# Fitting a helical minibinder to a Bacillota histidine kinase

A protein surface that mixes oily side chains with acidic ones poses an awkward problem: a binder has to cover the nonpolar patch without cutting nearby charges off from water or other polar partners. This site on a histidine kinase from Bacillota was such a surface, with leucines, prolines and a tyrosine alongside glutamates and aspartates.

Target sequence: MARILIAEDEEVLRMLMVDTLEDEGHELDEAADGEEAINSIMENDYDLILLDHMMPLYTGLEVIEKIRKSPDKGMVKIMMVSAKSQQADKDLVLKSGADYFIAKPYSPAELVQRIEDILNEEN

Starting binder, 65 residues: MTRRERIEADIRRYQIQVTVVTSAIALVERKMREEPTRMRRRKLARSLAARAMVRGLIKVDKALL

The binder met the site with two helices. The first lay across the target's Leu13, Leu16 and the stretch from Lys104 to Pro108, while the second reached the target's Val12, Met15 and Asp19. Both carried basic side chains that paired with target acids.

Each candidate made one substitution in the current lead, the best binder up to that point, and was compared with it. The structures were modeled, so every effect on binding described here is a prediction rather than a measurement.

## Val20 to Ala

Replacing the binder's Val20 with alanine lowered computed binding. From the first helix, valine had nestled against the target's Leu13, Leu16, Pro105 and Tyr106. The candidate had no reliable bound arrangement, plausibly because a lone methyl group was too small to fill that nonpolar space.

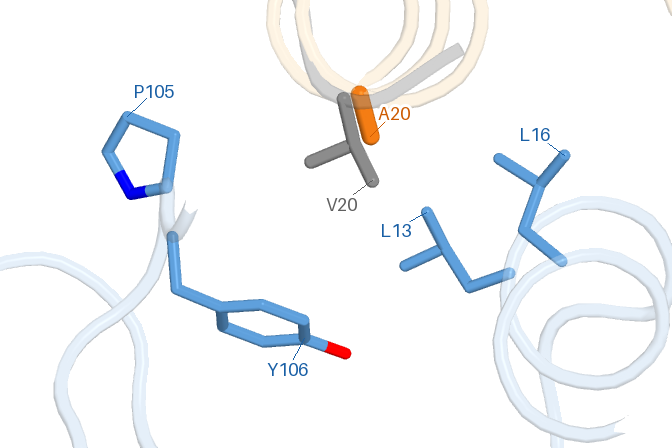
Binder Val20 to Ala, with the old side chain in gray, the new one in orange, and target residues Leu13, Leu16, Pro105 and Tyr106 in blue. Here and below, any dashes link polar atoms that lie close in one sampled model; the text counts only contacts that most of the models share.

## Ser47 to Gln

Ser47 to Gln, on the binder's second helix, ranked higher and became the current lead. Serine had only grazed the target's Met15 and Leu16, whereas glutamine rested against Leu16 and hydrogen-bonded to Asp19. Its longer stem and polar tip probably suited this boundary between oily and acidic surface. Elsewhere, binder Lys43 gained packing against target Glu22, and binder Lys31 lost its salt bridge to target Glu24.

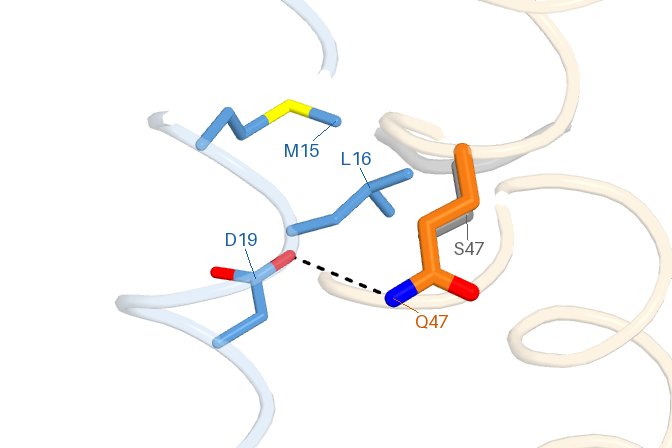
Binder Ser47 to Gln beside the target's Met15, Leu16 and Asp19.

## Ile16 to Tyr

The predicted effect of changing binder Ile16 to tyrosine was strongly negative. Isoleucine had leaned from the first helix onto the target's Lys104 and Pro105. The larger ring may not have fitted there, although the modeled complex was too uncertain to show where it went.

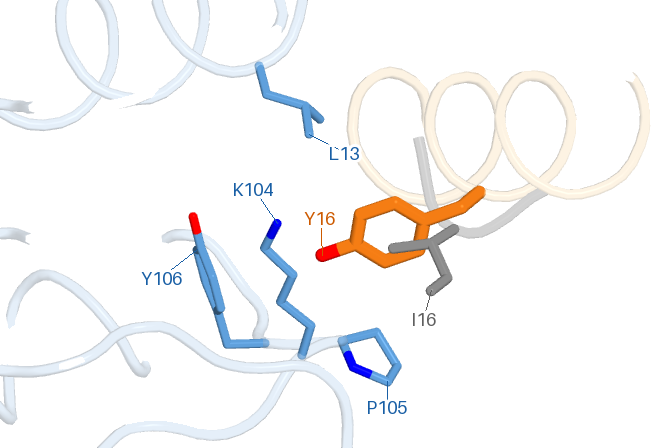
Binder Ile16 to Tyr with the target's Leu13, Lys104, Pro105 and Tyr106.

## Arg13 to Tyr

Computed binding went down sharply when the binder's Arg13 became tyrosine. This first-helix arginine had formed a salt bridge with Glu10, in a target loop, and the candidate could not be placed with confidence. Losing the charge pair is a likely cause, since tyrosine is neutral.

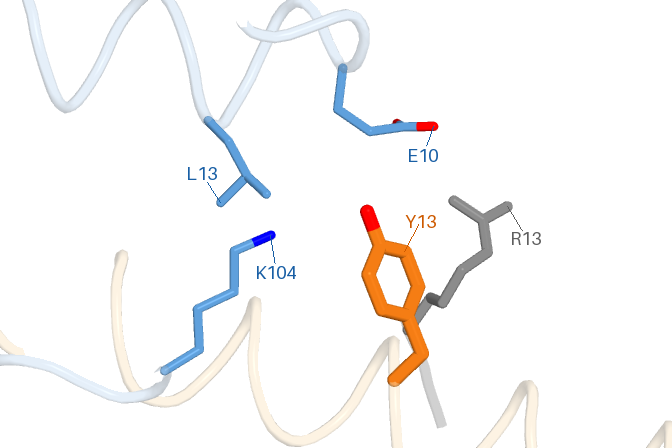
Binder Arg13 to Tyr near the target's Glu10, Leu13 and Lys104.

## Gln17 to His

With histidine in place of Gln17 on its first helix, the binder ranked far lower. Glutamine had done two jobs, hydrogen-bonding to target Glu10 while lying against target Leu13. No dependable complex emerged with histidine, whose rigid ring may have been unable to serve both partners.

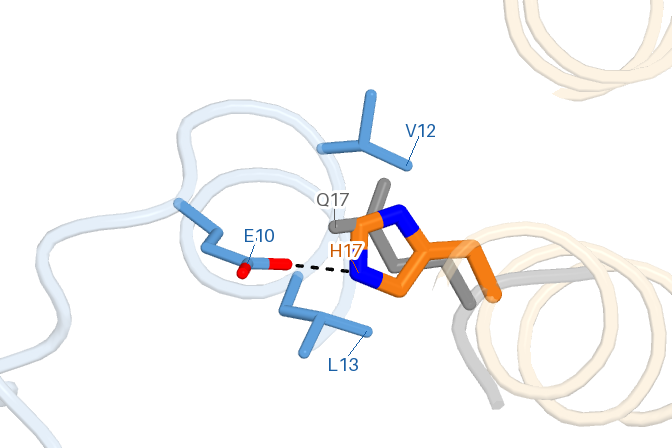
Binder Gln17 to His alongside the target's Glu10, Val12 and Leu13.

## Ala50 to Arg

Ala50 to Arg, on the binder's second helix, had a large negative predicted effect. Alanine's methyl group had sat directly against target Val12, and with arginine the binder's position became uncertain. A long, charged side chain probably did not suit such a close nonpolar contact, even on an acidic target.

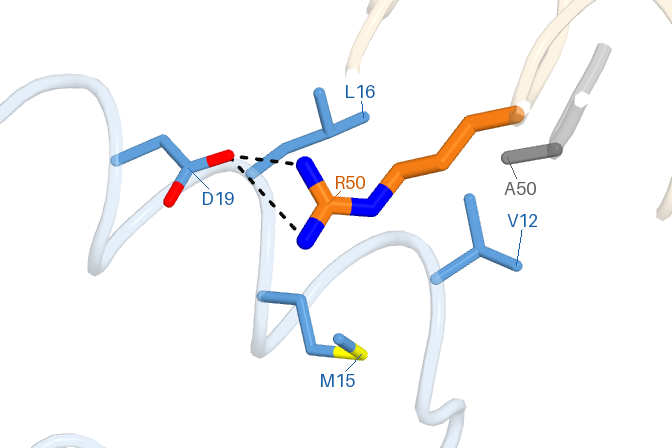
Binder Ala50 to Arg with the target's Val12, Met15, Leu16 and Asp19.

## Ala24 to Ser

Changing binder Ala24 to serine raised computed binding, and the substitution joined Gln47 in the current lead. On the first helix, alanine had made only glancing contact with the target's Leu16 and Pro108. Serine kept both and also brushed target Thr20. A small hydroxyl might be comfortable near threonine, but these light contacts did not clearly explain the gain.

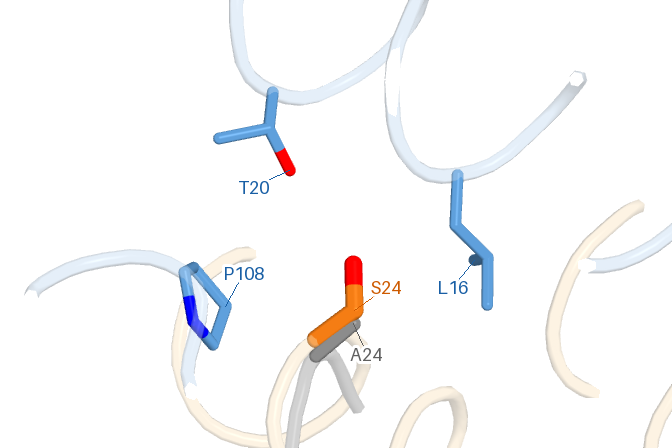
Binder Ala24 to Ser beside the target's Leu16, Thr20 and Pro108.

## Ser23 to Gly

Binder Ser23 to Gly left computed binding about the same and was not carried forward. The first-helix serine had rested on target Pro108, which glycine hardly reached. That contact apparently contributed little.

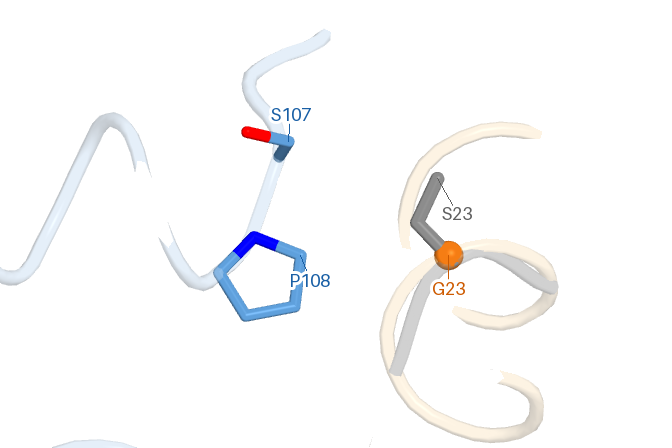
Binder Ser23 to Gly next to the target's Ser107 and Pro108.

## Ala52 to Val

The candidate carrying Ala52 to Val ranked far lower. This second-helix alanine had made no consistent contact with the target, yet valine left the binder without a trustworthy placement. The contacts offered no explanation. Valine favors helices less than alanine does and takes more room, so it may have disturbed the binder's own fold.

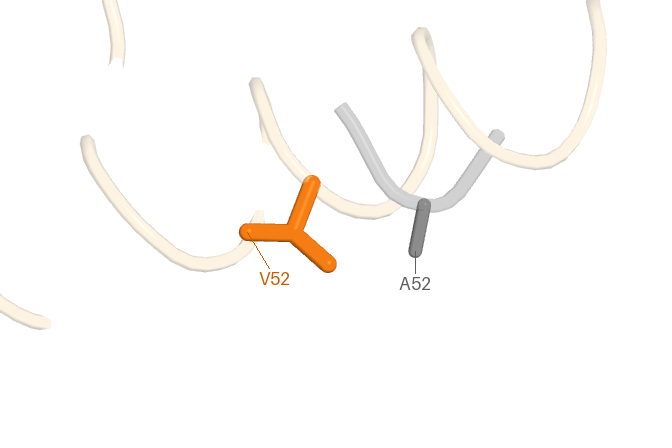
Binder Ala52 to Val, overlaid on the earlier design's pose, with no target residue close enough to draw.

## Lys43 to Gln

Computed binding went down with glutamine in place of binder Lys43. From the second helix, lysine had formed salt bridges with the target's Glu22 and Asp23. Glutamine preserved the packing on target Asp19 and the hydrogen bond to its backbone, but lost the salt bridges and the packing on Glu22.

New contacts appeared, from binder Gln17 to target Val12 and from binder Met39 to target Glu22 and Asp23. They did not make up the difference, which suggests that the positive charge mattered.

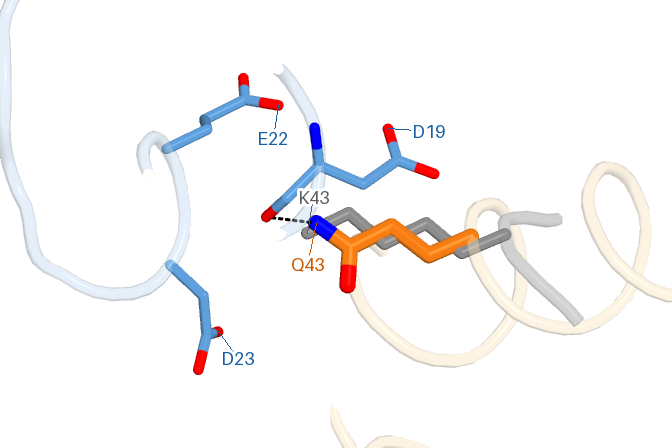
Binder Lys43 to Gln with the target's Asp19, Glu22 and Asp23.

## Ala50 to Lys

Substituting lysine for binder Ala50 sent computed binding steeply down. Lysine formed a salt bridge with target Glu11 and lay against target Met15, but gave up alanine's contact with target Val12. Together with the arginine result, this pointed to a position suited to a small nonpolar group. A new salt bridge was no guarantee of a better design.

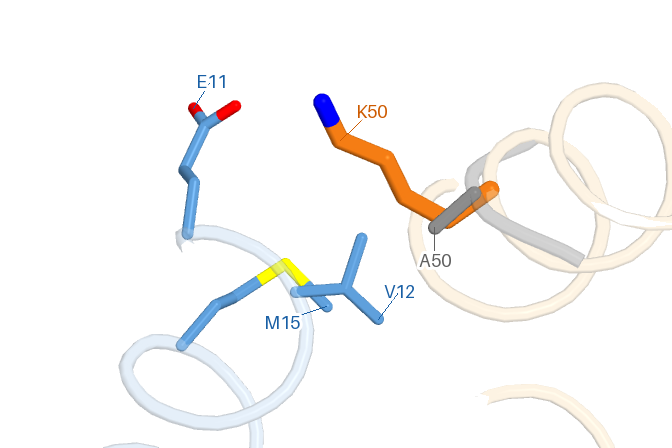
Binder Ala50 to Lys near the target's Glu11, Val12 and Met15.

## Val54 to Tyr

For Val54 to Tyr, farther along the binder's second helix, the predicted effect was strongly negative. Valine had only skimmed target Val12, and the candidate yielded no convincing bound structure. Light contact need not mean spare room, and the ring may have crowded this edge of the interface.

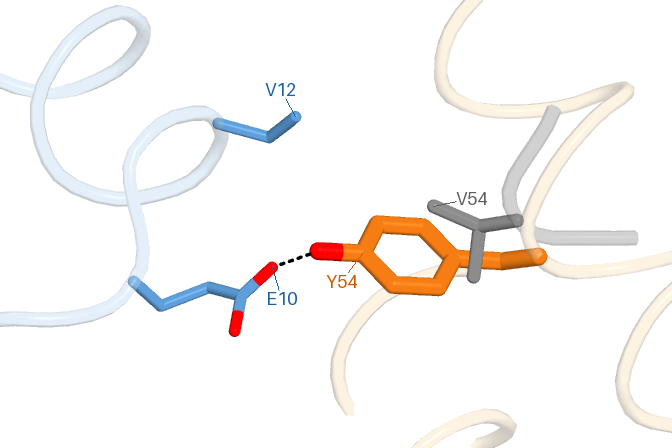
Binder Val54 to Tyr beside the target's Glu10 and Val12.

## Val21 to Ala

Computed binding went up when binder Val21 became alanine, and this candidate, which kept Ser24 and Gln47, became the current lead. Alanine maintained valine's packing against target Leu16, while Gln17, a turn away on the binder's first helix, gained contact with target Val12. The smaller side chain may have let the helix settle more comfortably.

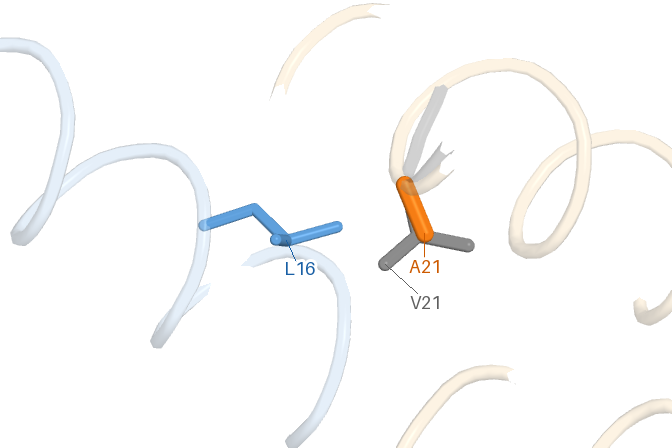
Binder Val21 to Ala next to the target's Leu16.

## Ser23 to Gly alongside Ala21

Ser23 to Gly, now in the binder carrying Ala21, ranked about level with the current lead. Here serine had contacted both Ser107 and Pro108 on the target, while glycine retained only a faint touch on Pro108. Serine stayed, although its contacts again seemed dispensable.

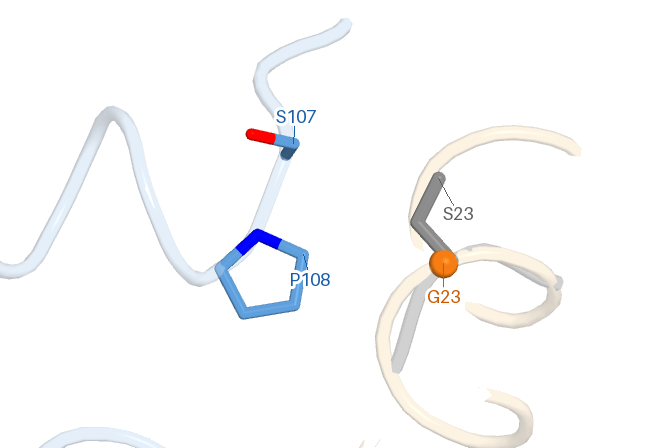
Binder Ser23 to Gly with the target's Ser107 and Pro108.

## Leu57 to Lys

The predicted effect of binder Leu57 to Lys was roughly neutral, so leucine remained. Neither side chain at this second-helix position engaged the target consistently, which probably explains why an added charge made so little difference.

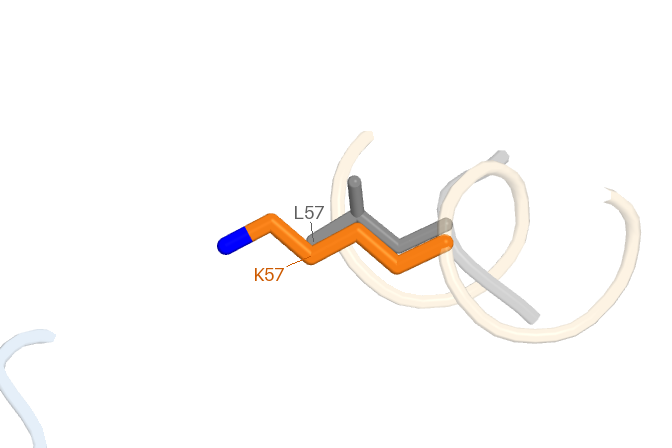
Binder Leu57 to Lys, with no target residue near enough to show.

## Val20 to Tyr

With tyrosine replacing Val20, the binder ranked far lower. The ring still met the target's Leu13, Pro105 and Tyr106 but no longer reached Leu16. Its neighbors suffered too: binder Ile16 lost its packing on target Lys104 and Pro105, and binder Thr19 lost its packing on that same proline.

Salt bridges formed from binder Lys31 to target Glu24 and from binder Arg40 to target Asp23, without rescuing the candidate. Since alanine had also ranked lower here, the likeliest reading is a space that fits a medium-sized side chain.

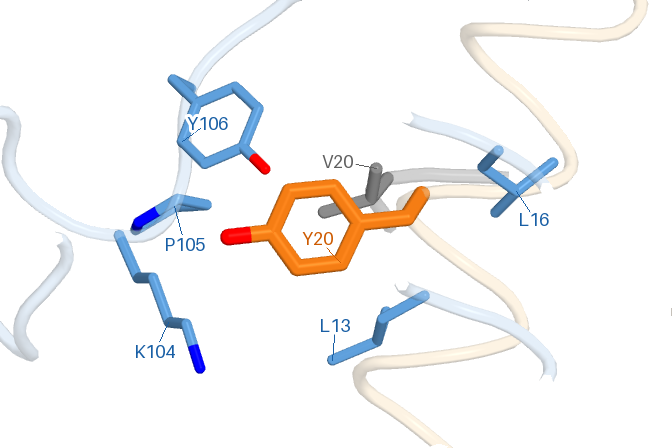
Binder Val20 to Tyr among the target's Leu13, Leu16, Lys104, Pro105 and Tyr106.

## Val21 to Ala, Ala24 to Ser and Ser47 to Gln together

The best design of the series carried these three substitutions. It ranked far higher than the starting binder, and its interface was predicted with confidence.

Final binder: MTRRERIEADIRRYQIQVTVATSSIALVERKMREEPTRMRRRKLARQLAARAMVRGLIKVDKALL

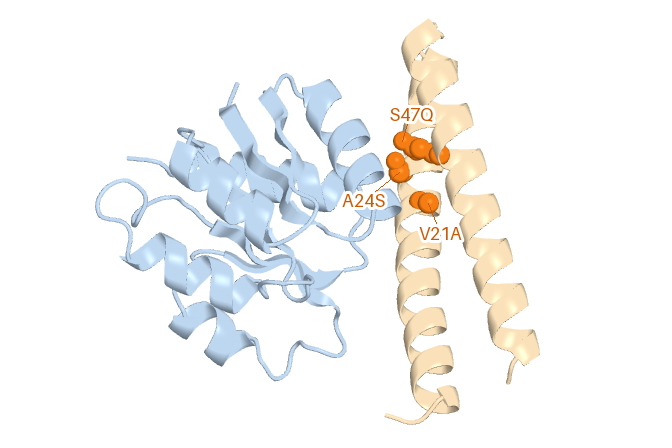
The whole final complex, with the target in pale blue, the binder in pale orange and the side chains that differ from the start as orange spheres.

## What this target wants from a binder

The predictions favored a compact nonpolar center. Binder Val20 fitted against the target's Leu13, Leu16, Pro105 and Tyr106, with binder Ile16 beside it on target Lys104 and Pro105. Small side chains were preferred at binder positions 21 and 50, where alanines met target Leu16 and Val12 respectively, and serine was preferred to alanine at position 24.

Around that center, the models favored polar groups that reached particular acids. Binder Gln17 and Gln47 each combined nonpolar contact with a hydrogen bond, to target Glu10 and Asp19 respectively. Positive charge was favored at binder Arg13, facing target Glu10, and at binder Lys43, facing target Glu22 and Asp23. The binder's Thr19, Leu27, Lys31 and Arg46 also lined the interface but were never varied.

The predictions argued against the aromatic replacements tried at binder positions 13, 16, 17, 20 and 54, and against long basic side chains at 50. They also disfavored shrinking Val20, neutralizing Lys43, and putting valine at 52, even though that position made no regular contact with the target.